Designing a minibinder against a STAS/SEC14 domain-containing protein

The target, a STAS/SEC14 domain-containing protein from Maricaulis (possibly one domain of it): MYTEDGFELRPIGDTMEIYASGEQFHETRPPVIAAFQALTSRVPVTKVLCDVRLAAYILDPTELEMRARTTARALAGYRTALVCLANQHELMERTAGNIRSQGGTVELFSSKGAAREWLSGKDDCRSDAKAVSAV

The starting binder, a 94-residue minibinder: MLSFKFSLEMYQSYPSISEALSPILAEIIRELLDGEPEEAEEYIEIFKEIWKKATPSERRKIREDMKVYYKKLRPLADEDAKKVFDIFYKIVMA

Computed backbone of the complex, before any changes:
Amino acid sequence: MYTEDGFELRPIGDTMEIYASGEQFHETRPPVIAAFQALTSRVPVTKVLCDVRLAAYILDPTELEMRARTTARALAGYRTALVCLANQHELMERTAGNIRSQGGTVELFSSKGAAREWLSGKDDCRSDAKAVSAV
Amino acid sequence: MLSFKFSLEMYQSYPSISEALSPILAEIIRELLDGEPEEAEEYIEIFKEIWKKATPSERRKIREDMKVYYKKLRPLADEDAKKVFDIFYKIVMA
Repeated sequence: MYTEDGFELRPIGDTMEIYASGEQFHETRPPVIAAFQALTSRVPVTKVLCDVRLAAYILDPTELEMRARTTARALAGYRTALVCLANQHELMERTAGNIRSQGGTVELFSSKGAAREWLSGKDDCRSDAKAVSAV
Repeated sequence: MLSFKFSLEMYQSYPSISEALSPILAEIIRELLDGEPEEAEEYIEIFKEIWKKATPSERRKIREDMKVYYKKLRPLADEDAKKVFDIFYKIVMA
């Protein structure tokens, strides 16, 4: 387990659970990516659950794009569930688009339960995921 | 039951009291957003044990965070979770 102010990494089975909270600035991303890579080099996972609902992203448009691309590069090899609020959709959809463009698998969810269910090996989007996508 | 929950062992591994409180606070809020008020109450009991040892400075940081969560996230919780949100808010702000 890795803990930093506003971030938590929890390897659980074959899944890395990532939790973000508080204000998130452009400068905070590189240490978290380094921690993710270090931890995944020791603990093999194939899946990621990333819950950002408690975070507030303080990013200008250039920083937002760079964050989406950098995060996607780190996550491209995983089946990734992004758990977010409606007001976080721009960053999360941009991140998801970047993951998909690199061959990764990703879906957005409004709850951890739906995300975990989808990660468990079901190929279809659940109703929670479709509802998030529709709004 | 999931294999990972906050436990006393996990919180005792944290370097400082404020470093333990922030993850517990966040977990409580996430359980409330997930419609799991009973799970949130379990974490609130752990929070309260650690909260007793916190300094005024550590408590101030947690109160600042809780004010933001209460304002922005409480409206998103279901009615049962809102009740627990309110009880917990009073504990933090007391």

The site includes the target's strand residues T3, E8, R10 and Y19, loop residues M1, S21, R53, L54 and L85, and helix residue K112. Binder helix 2 supplies most of the starting contacts: E27 and E31 pair with the target's R10 or K112, D34 pairs with its R53, and I29, R30 and L33 rest on its Y19, R53 or L54. Binder helix 4 meets the target's L54 and L85.

Every structure here, and every gain, loss or tie, is a computational estimate and not a measurement. Each round mutates the running best and is compared with it.

1. What follows from F4Y with R30L? Binder F4, in a loop, has no stable contact, while R30, in helix 2, lies against the target's Y19 and L54, near the like charge of its R10. Predicted binding is reduced, and the starting design stays. Y4 finds no partner, and L30 rests on the target's Y19, D51, R53 and L54. Elsewhere, binder M10 leaves the target's M1 and binder L73 leaves its L54, losses that may outweigh any relief from repulsion.

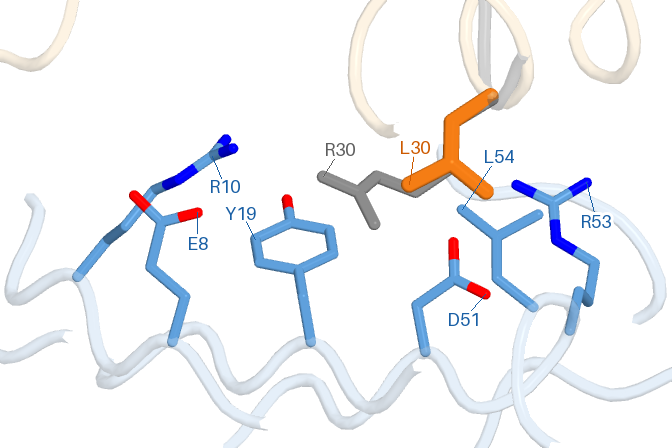
Binder mutation R30L, with the old side chain gray, the new one orange, and target residues including Y19, D51, R53 and L54 blue. Only one of the repeated predictions is pictured each time, with dashes for its possible hydrogen bonds; a bond that most other predictions lack is treated as absent in the text.

2. Suppose R30L is paired with R63Q, which replaces a helix 4 arginine that has no lasting contact? The calculation disfavors this pair. Q63 also stays clear of the target, L30 sits as in round 1, and binder L73 again loses the target's L54. The shared mutation is the natural suspect, although it is not tested alone.

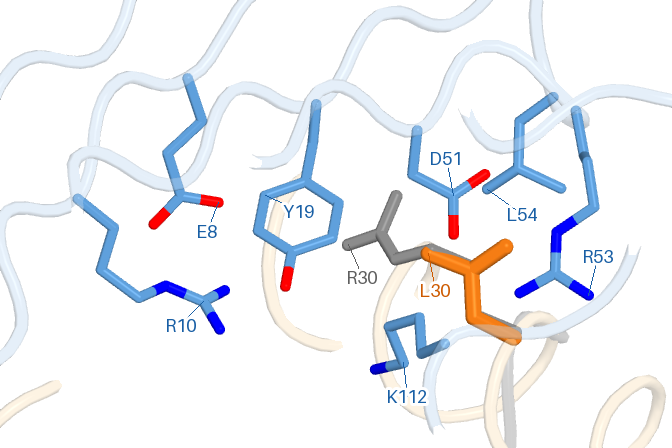
R30L among target residues R10, Y19, D51, R53 and L54.

3. How does F4Y fare with A26K? Binder A26, in helix 2, only grazes the target's L54. Predicted affinity rises, and both mutations enter the running best. K26 hydrogen-bonds to the target's S21 and lies against S21 and L54, though binder Y14 loses its packing on the target's M1. Lysine offers a greasy stem for the leucine and a polar tip for the serine. That plausibly explains the gain, since Y4 still has no steady partner, but the two effects are not separated.

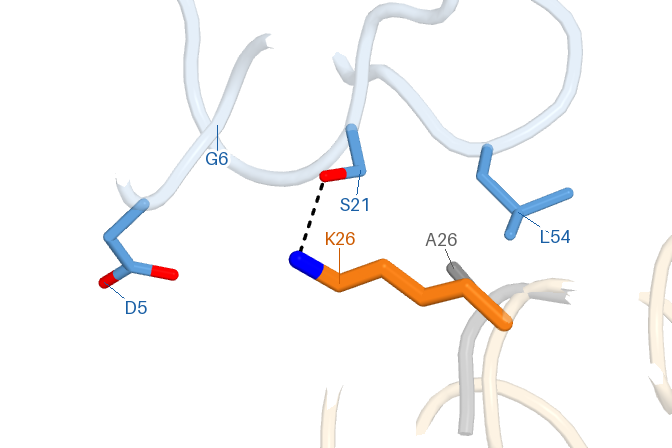
A26K beside target residues S21 and L54.

4. What about Y14L with R30L? The binder's loop residue Y14 now just brushes the target's T3 and E8, and R30 still covers its Y19 and L54. Computed binding goes down sharply. L14 has no stable contact, while L30 keeps Y19 and L54. Binder E31 loses its salt bridge to the target's K112, and binder L73 loses L54, suggesting a disturbance beyond the mutated positions.

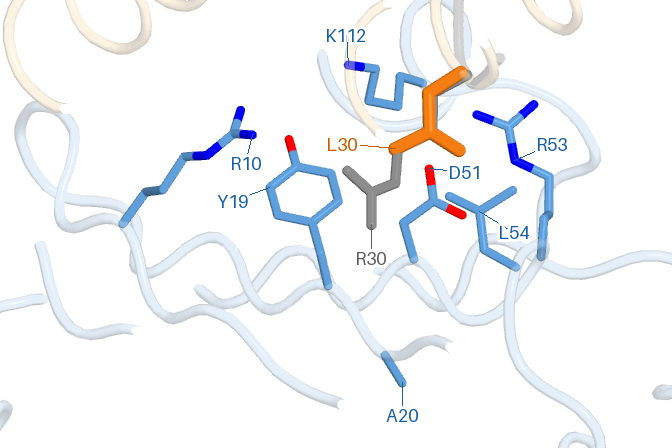
R30L with target residues R10, Y19, L54 and K112.

5. And S22A with R30L? Binder S22 sits in helix 2 without a steady partner, and R30 is placed as before. Predicted binding is reduced. A22 makes no lasting contact and L30 stays on the target's Y19 and L54, but the binder shifts, and its E31 and L73 lose the same contacts as in round 4. Leucine may preserve the local packing without holding the helix where arginine does.

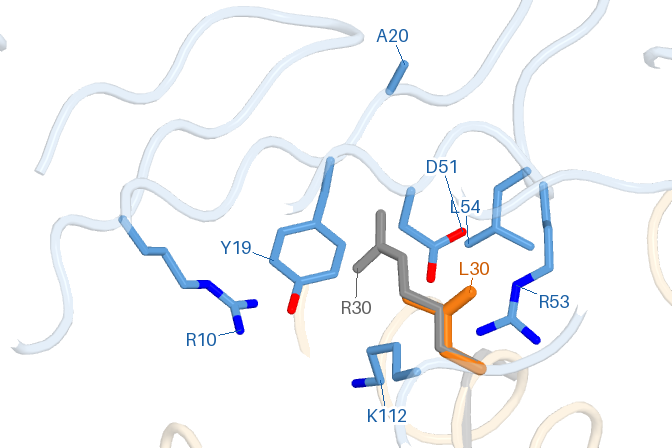
R30L near target residues Y19, D51, R53 and L54.

6. What do Y14E, E27D and L73M do together? Binder Y14 skims the target's T3 and E8, E27 in helix 2 forms salt bridges with its R10 and K112, and L73 in helix 4 rests on its L54. Predicted binding is improved, and all three are carried forward. E14 only grazes T3, the shorter D27 keeps R10 but gives up K112, and M73 reaches both L54 and L85. A flexible methionine spanning these target leucines is an attractive explanation, though the gain belongs to the whole set.

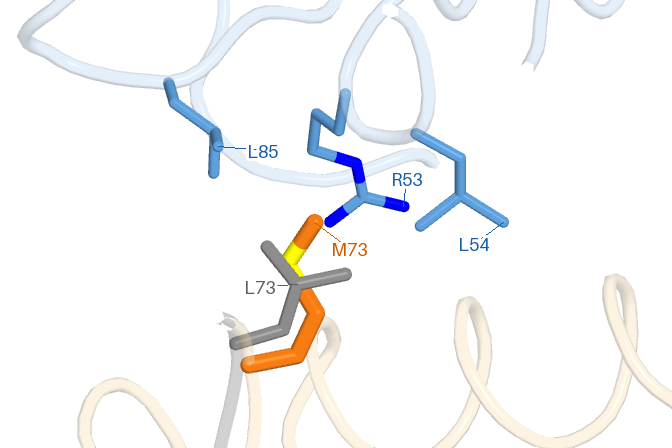
L73M with target residues R53, L54 and L85.

7. Where do E14S, K26Y and R30W lead? Binder E14 hardly meets the target's T3, K26 engages its S21 and L54, and R30 lies on its Y19 and L54. Predicted affinity falls steeply. No reliable binding arrangement emerges, so new contacts cannot be described. Bulky rings one helical turn apart may crowd this surface, and the lysine's hydrogen-bonding tip is gone too.

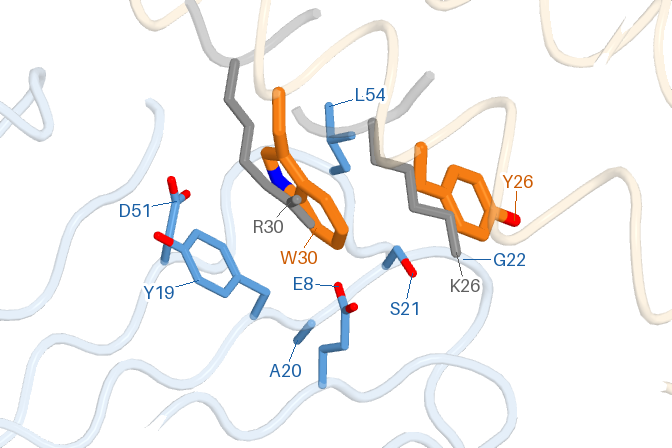
R30W and K26Y with target residues Y19, S21, D51 and L54.

8. What happens with F6R and R30L? The binder's loop residue F6 has no stable contact at this stage, and R30 remains on the target's Y19 and L54. Computed binding goes down. R6 finds no partner, L30 touches the target's Y19, D51, R53 and L54, and the binder moves from its earlier position. Broader contact at position 30 evidently does not guarantee a better design.

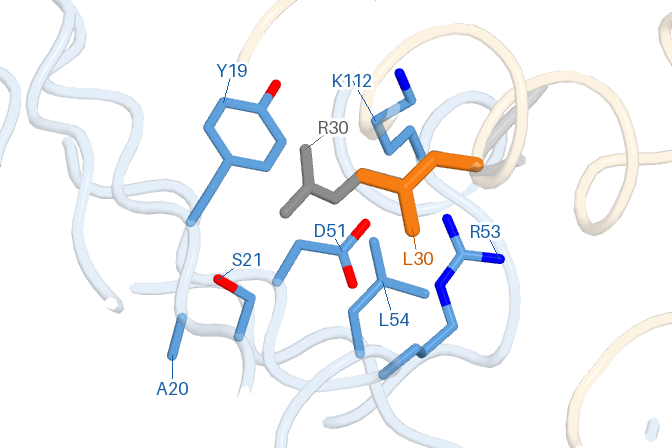
R30L alongside target residues Y19, D51, R53 and L54.

9. How does the design respond to R30V with D34R? R30 has its usual neighbors. Binder D34, in helix 2, now forms salt bridges with the target's R53 and K112, lies against S111 and K112, and hydrogen-bonds to the K112 backbone. The calculation strongly disfavors the pair, and the binder cannot be placed with confidence. Arginine at 34 would put a positive charge between positive partners, while the short valine may cover Y19 and L54 poorly.

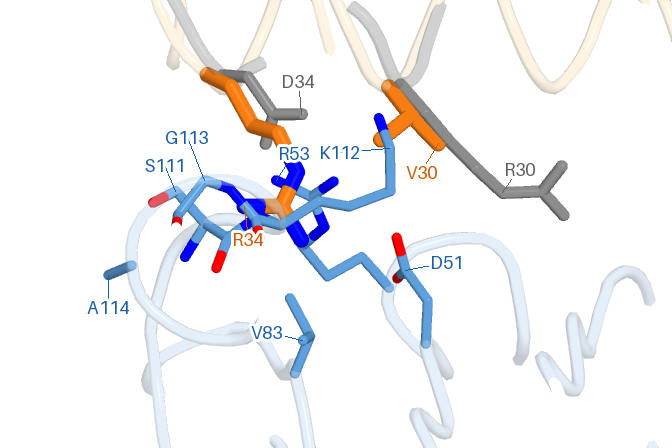
D34R and R30V, laid onto the earlier design's pose, with target residues D51, R53, S111 and K112.

10. What comes of D34W with Y69W? D34 holds the target's R53 and K112, and binder Y69, in helix 4, leans on its L54. Predicted binding is greatly reduced, with no trustworthy model of the complex. Tryptophan at 34 cannot form salt bridges and may be too large for the spot. The effect of W69 cannot be told apart.

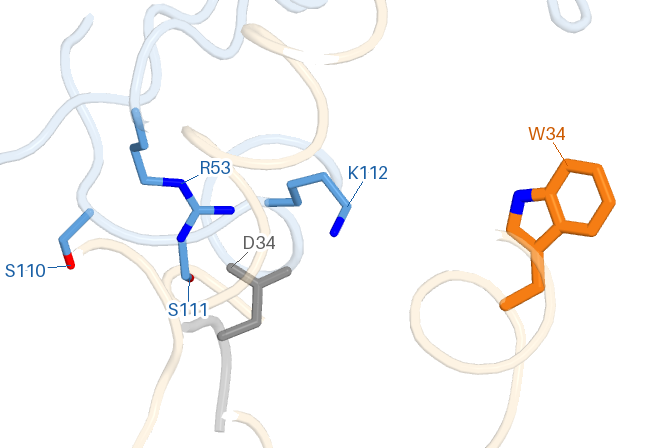
D34W, laid onto the earlier design's pose, with target residues R53, S110, S111 and K112.

11. Now take D34Y with L76M: what results? D34 has the same polar network, and binder L76, in helix 4, touches the target's L85. Predicted affinity drops a long way, and the binder's placement is again uncertain. Arginine, tryptophan and tyrosine at 34 all accompany large losses, each with a different companion mutation. This suggests that the position needs aspartate's small size, its negative charge, or both.

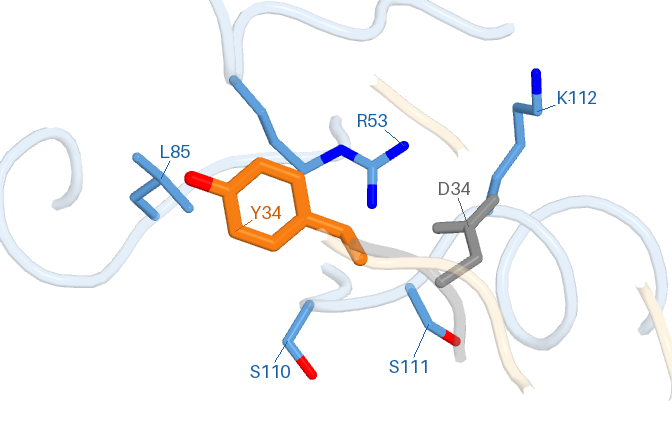
D34Y with target residues R53, S110, S111 and K112.

12. What is the effect of E14L with P23V? Binder E14 makes glancing contact with the target's T3, and P23, in helix 2, rests on its E8. Computed binding goes up, and this becomes the running best. L14 settles on the target's M1, and V23 keeps E8. Binder E19 gains a hydrogen bond to T3, while K26 gains a salt bridge to E8 and stops packing on S21. Removing proline may let the helix adjust. L14 had no partner in round 4, so its value probably depends on its surroundings.

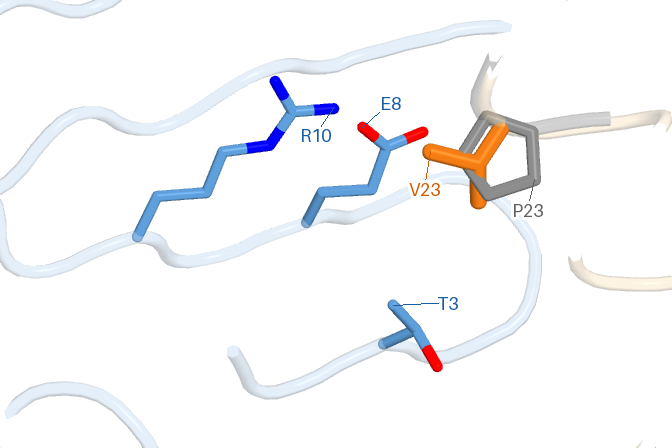
P23V with target residues T3, E8 and R10.

13. How do F6L and L76E compare with the running best? Binder F6 now lies against the target's M1 and R10, and L76 against its L85. Predicted binding is essentially unchanged, and neither mutation is kept. L6 loses those contacts, while E76 still touches L85, perhaps through its carbon stem. Both positions seem tolerant, unless opposite effects cancel.

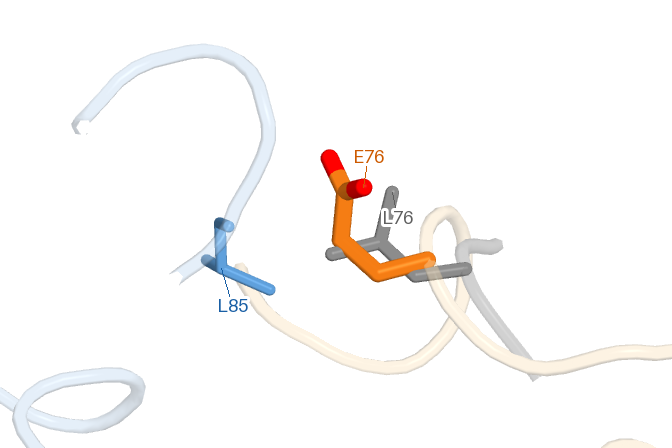
L76E beside target residue L85.

14. What does I29L do alongside R30L? Binder I29, in helix 2, rests on the target's L54. R30 still covers Y19 and L54 near R10, and now also forms a salt bridge with the target's E8. Predicted affinity falls. L29 keeps L54, L30 touches Y19, D51, R53 and L54, and binder K26 packs against S21 again. Leucine cannot replace the bridge to E8, which may contribute here, though it would not explain the earlier losses with R30L.

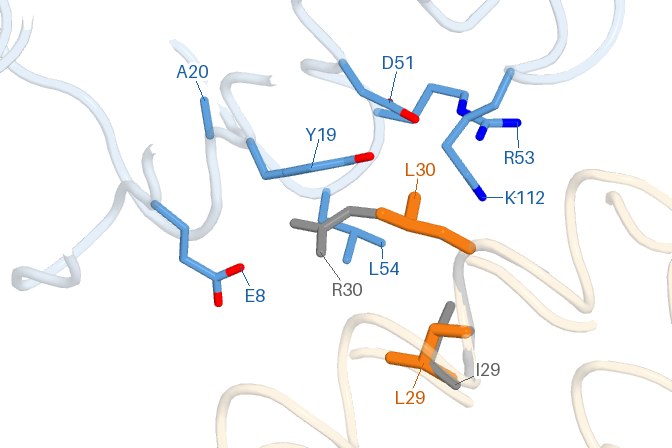
R30L and I29L with target residues E8, Y19, D51, R53 and L54.

15. What about S22A with K72R? Neither binder S22 nor K72, in helix 4, has a stable contact. Computed binding stays about level, and the running best stands. A22 remains without a partner, and R72 only brushes the target's R53 through A56, apparently too lightly to matter. The tie hints that S22A was not the main cause of the loss in round 5.

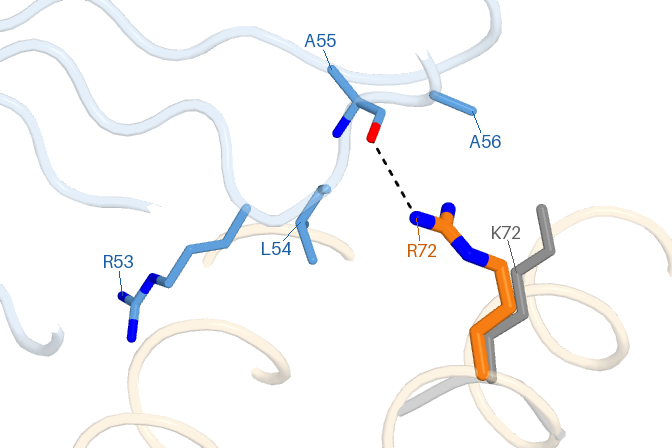
K72R near target residues R53, L54, A55 and A56.

16. What follows from S3W with V23K? The binder's loop residue S3 has no steady partner, and V23 rests on the target's E8. Predicted binding is reduced. W3 makes no lasting contact. K23 touches E8 and forms a salt bridge with it, but also approaches the target's positive R10. Binder K26 loses its own bridge to E8, L14 leaves M1, and E19 loses T3. The new lysine may compete for E8 and unsettle this end of the interface.

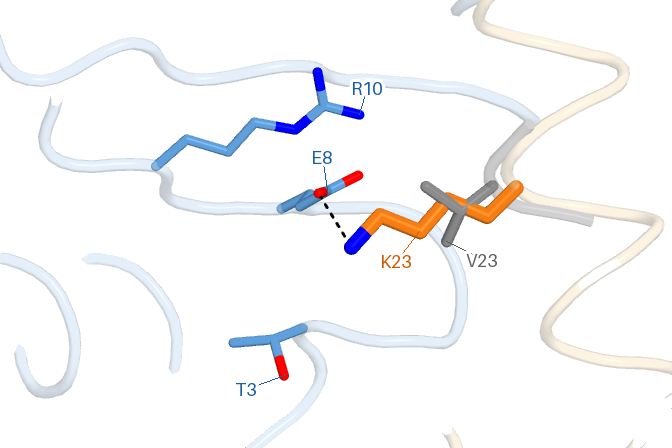
V23K with target residues T3, E8 and R10.

The overall best is the design from round 12, with a confidently modelled interface and predicted binding far above the start. It carries F4Y, Y14L, P23V, A26K, E27D and L73M: MLSYKFSLEMYQSLPSISEALSVILKDIIRELLDGEPEEAEEYIEIFKEIWKKATPSERRKIREDMKVYYKKMRPLADEDAKKVFDIFYKIVMA

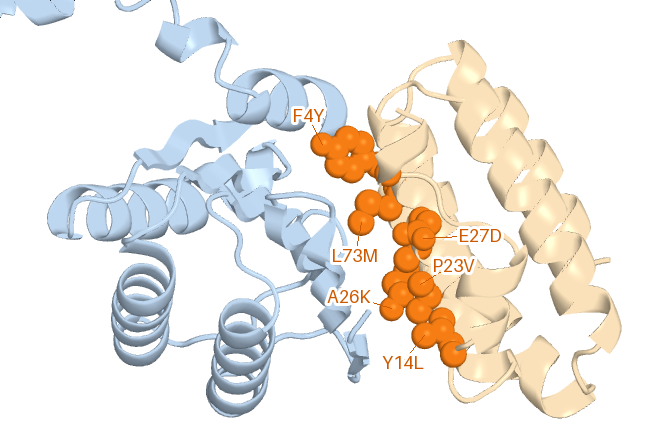
The whole final complex, with the target pale blue, the binder pale orange, and side chains that differ from the start as orange spheres.

The predictions favor a binder whose helix 2 matches the target's charges. Keep a small acid at binder position 34 for the target's R53 and K112, with acids at 27 and 31 for its R10 and K112. Long, basic K26 and R30 suit the target's E8 while their stems lie on L54, and they also reach S21 and Y19 respectively.

Around these, the favored design covers the target's L54 with binder I29, Y69 and M73, the methionine extending to L85, and rests L33 on the target's R53. At the other end, binder L14 meets the target's M1, V23 its E8, E19 its T3, and Y4 its I12 and R116. Binder positions 6, 22, 72 and 76 appear to allow some variation.

The calculations argue against aromatic or positive residues at 34, bulky rings at 26 and 30 together, and lysine at 23, although each was tested with other mutations. Every design that replaces R30 is disfavored, even though that arginine sits near a like charge on the target.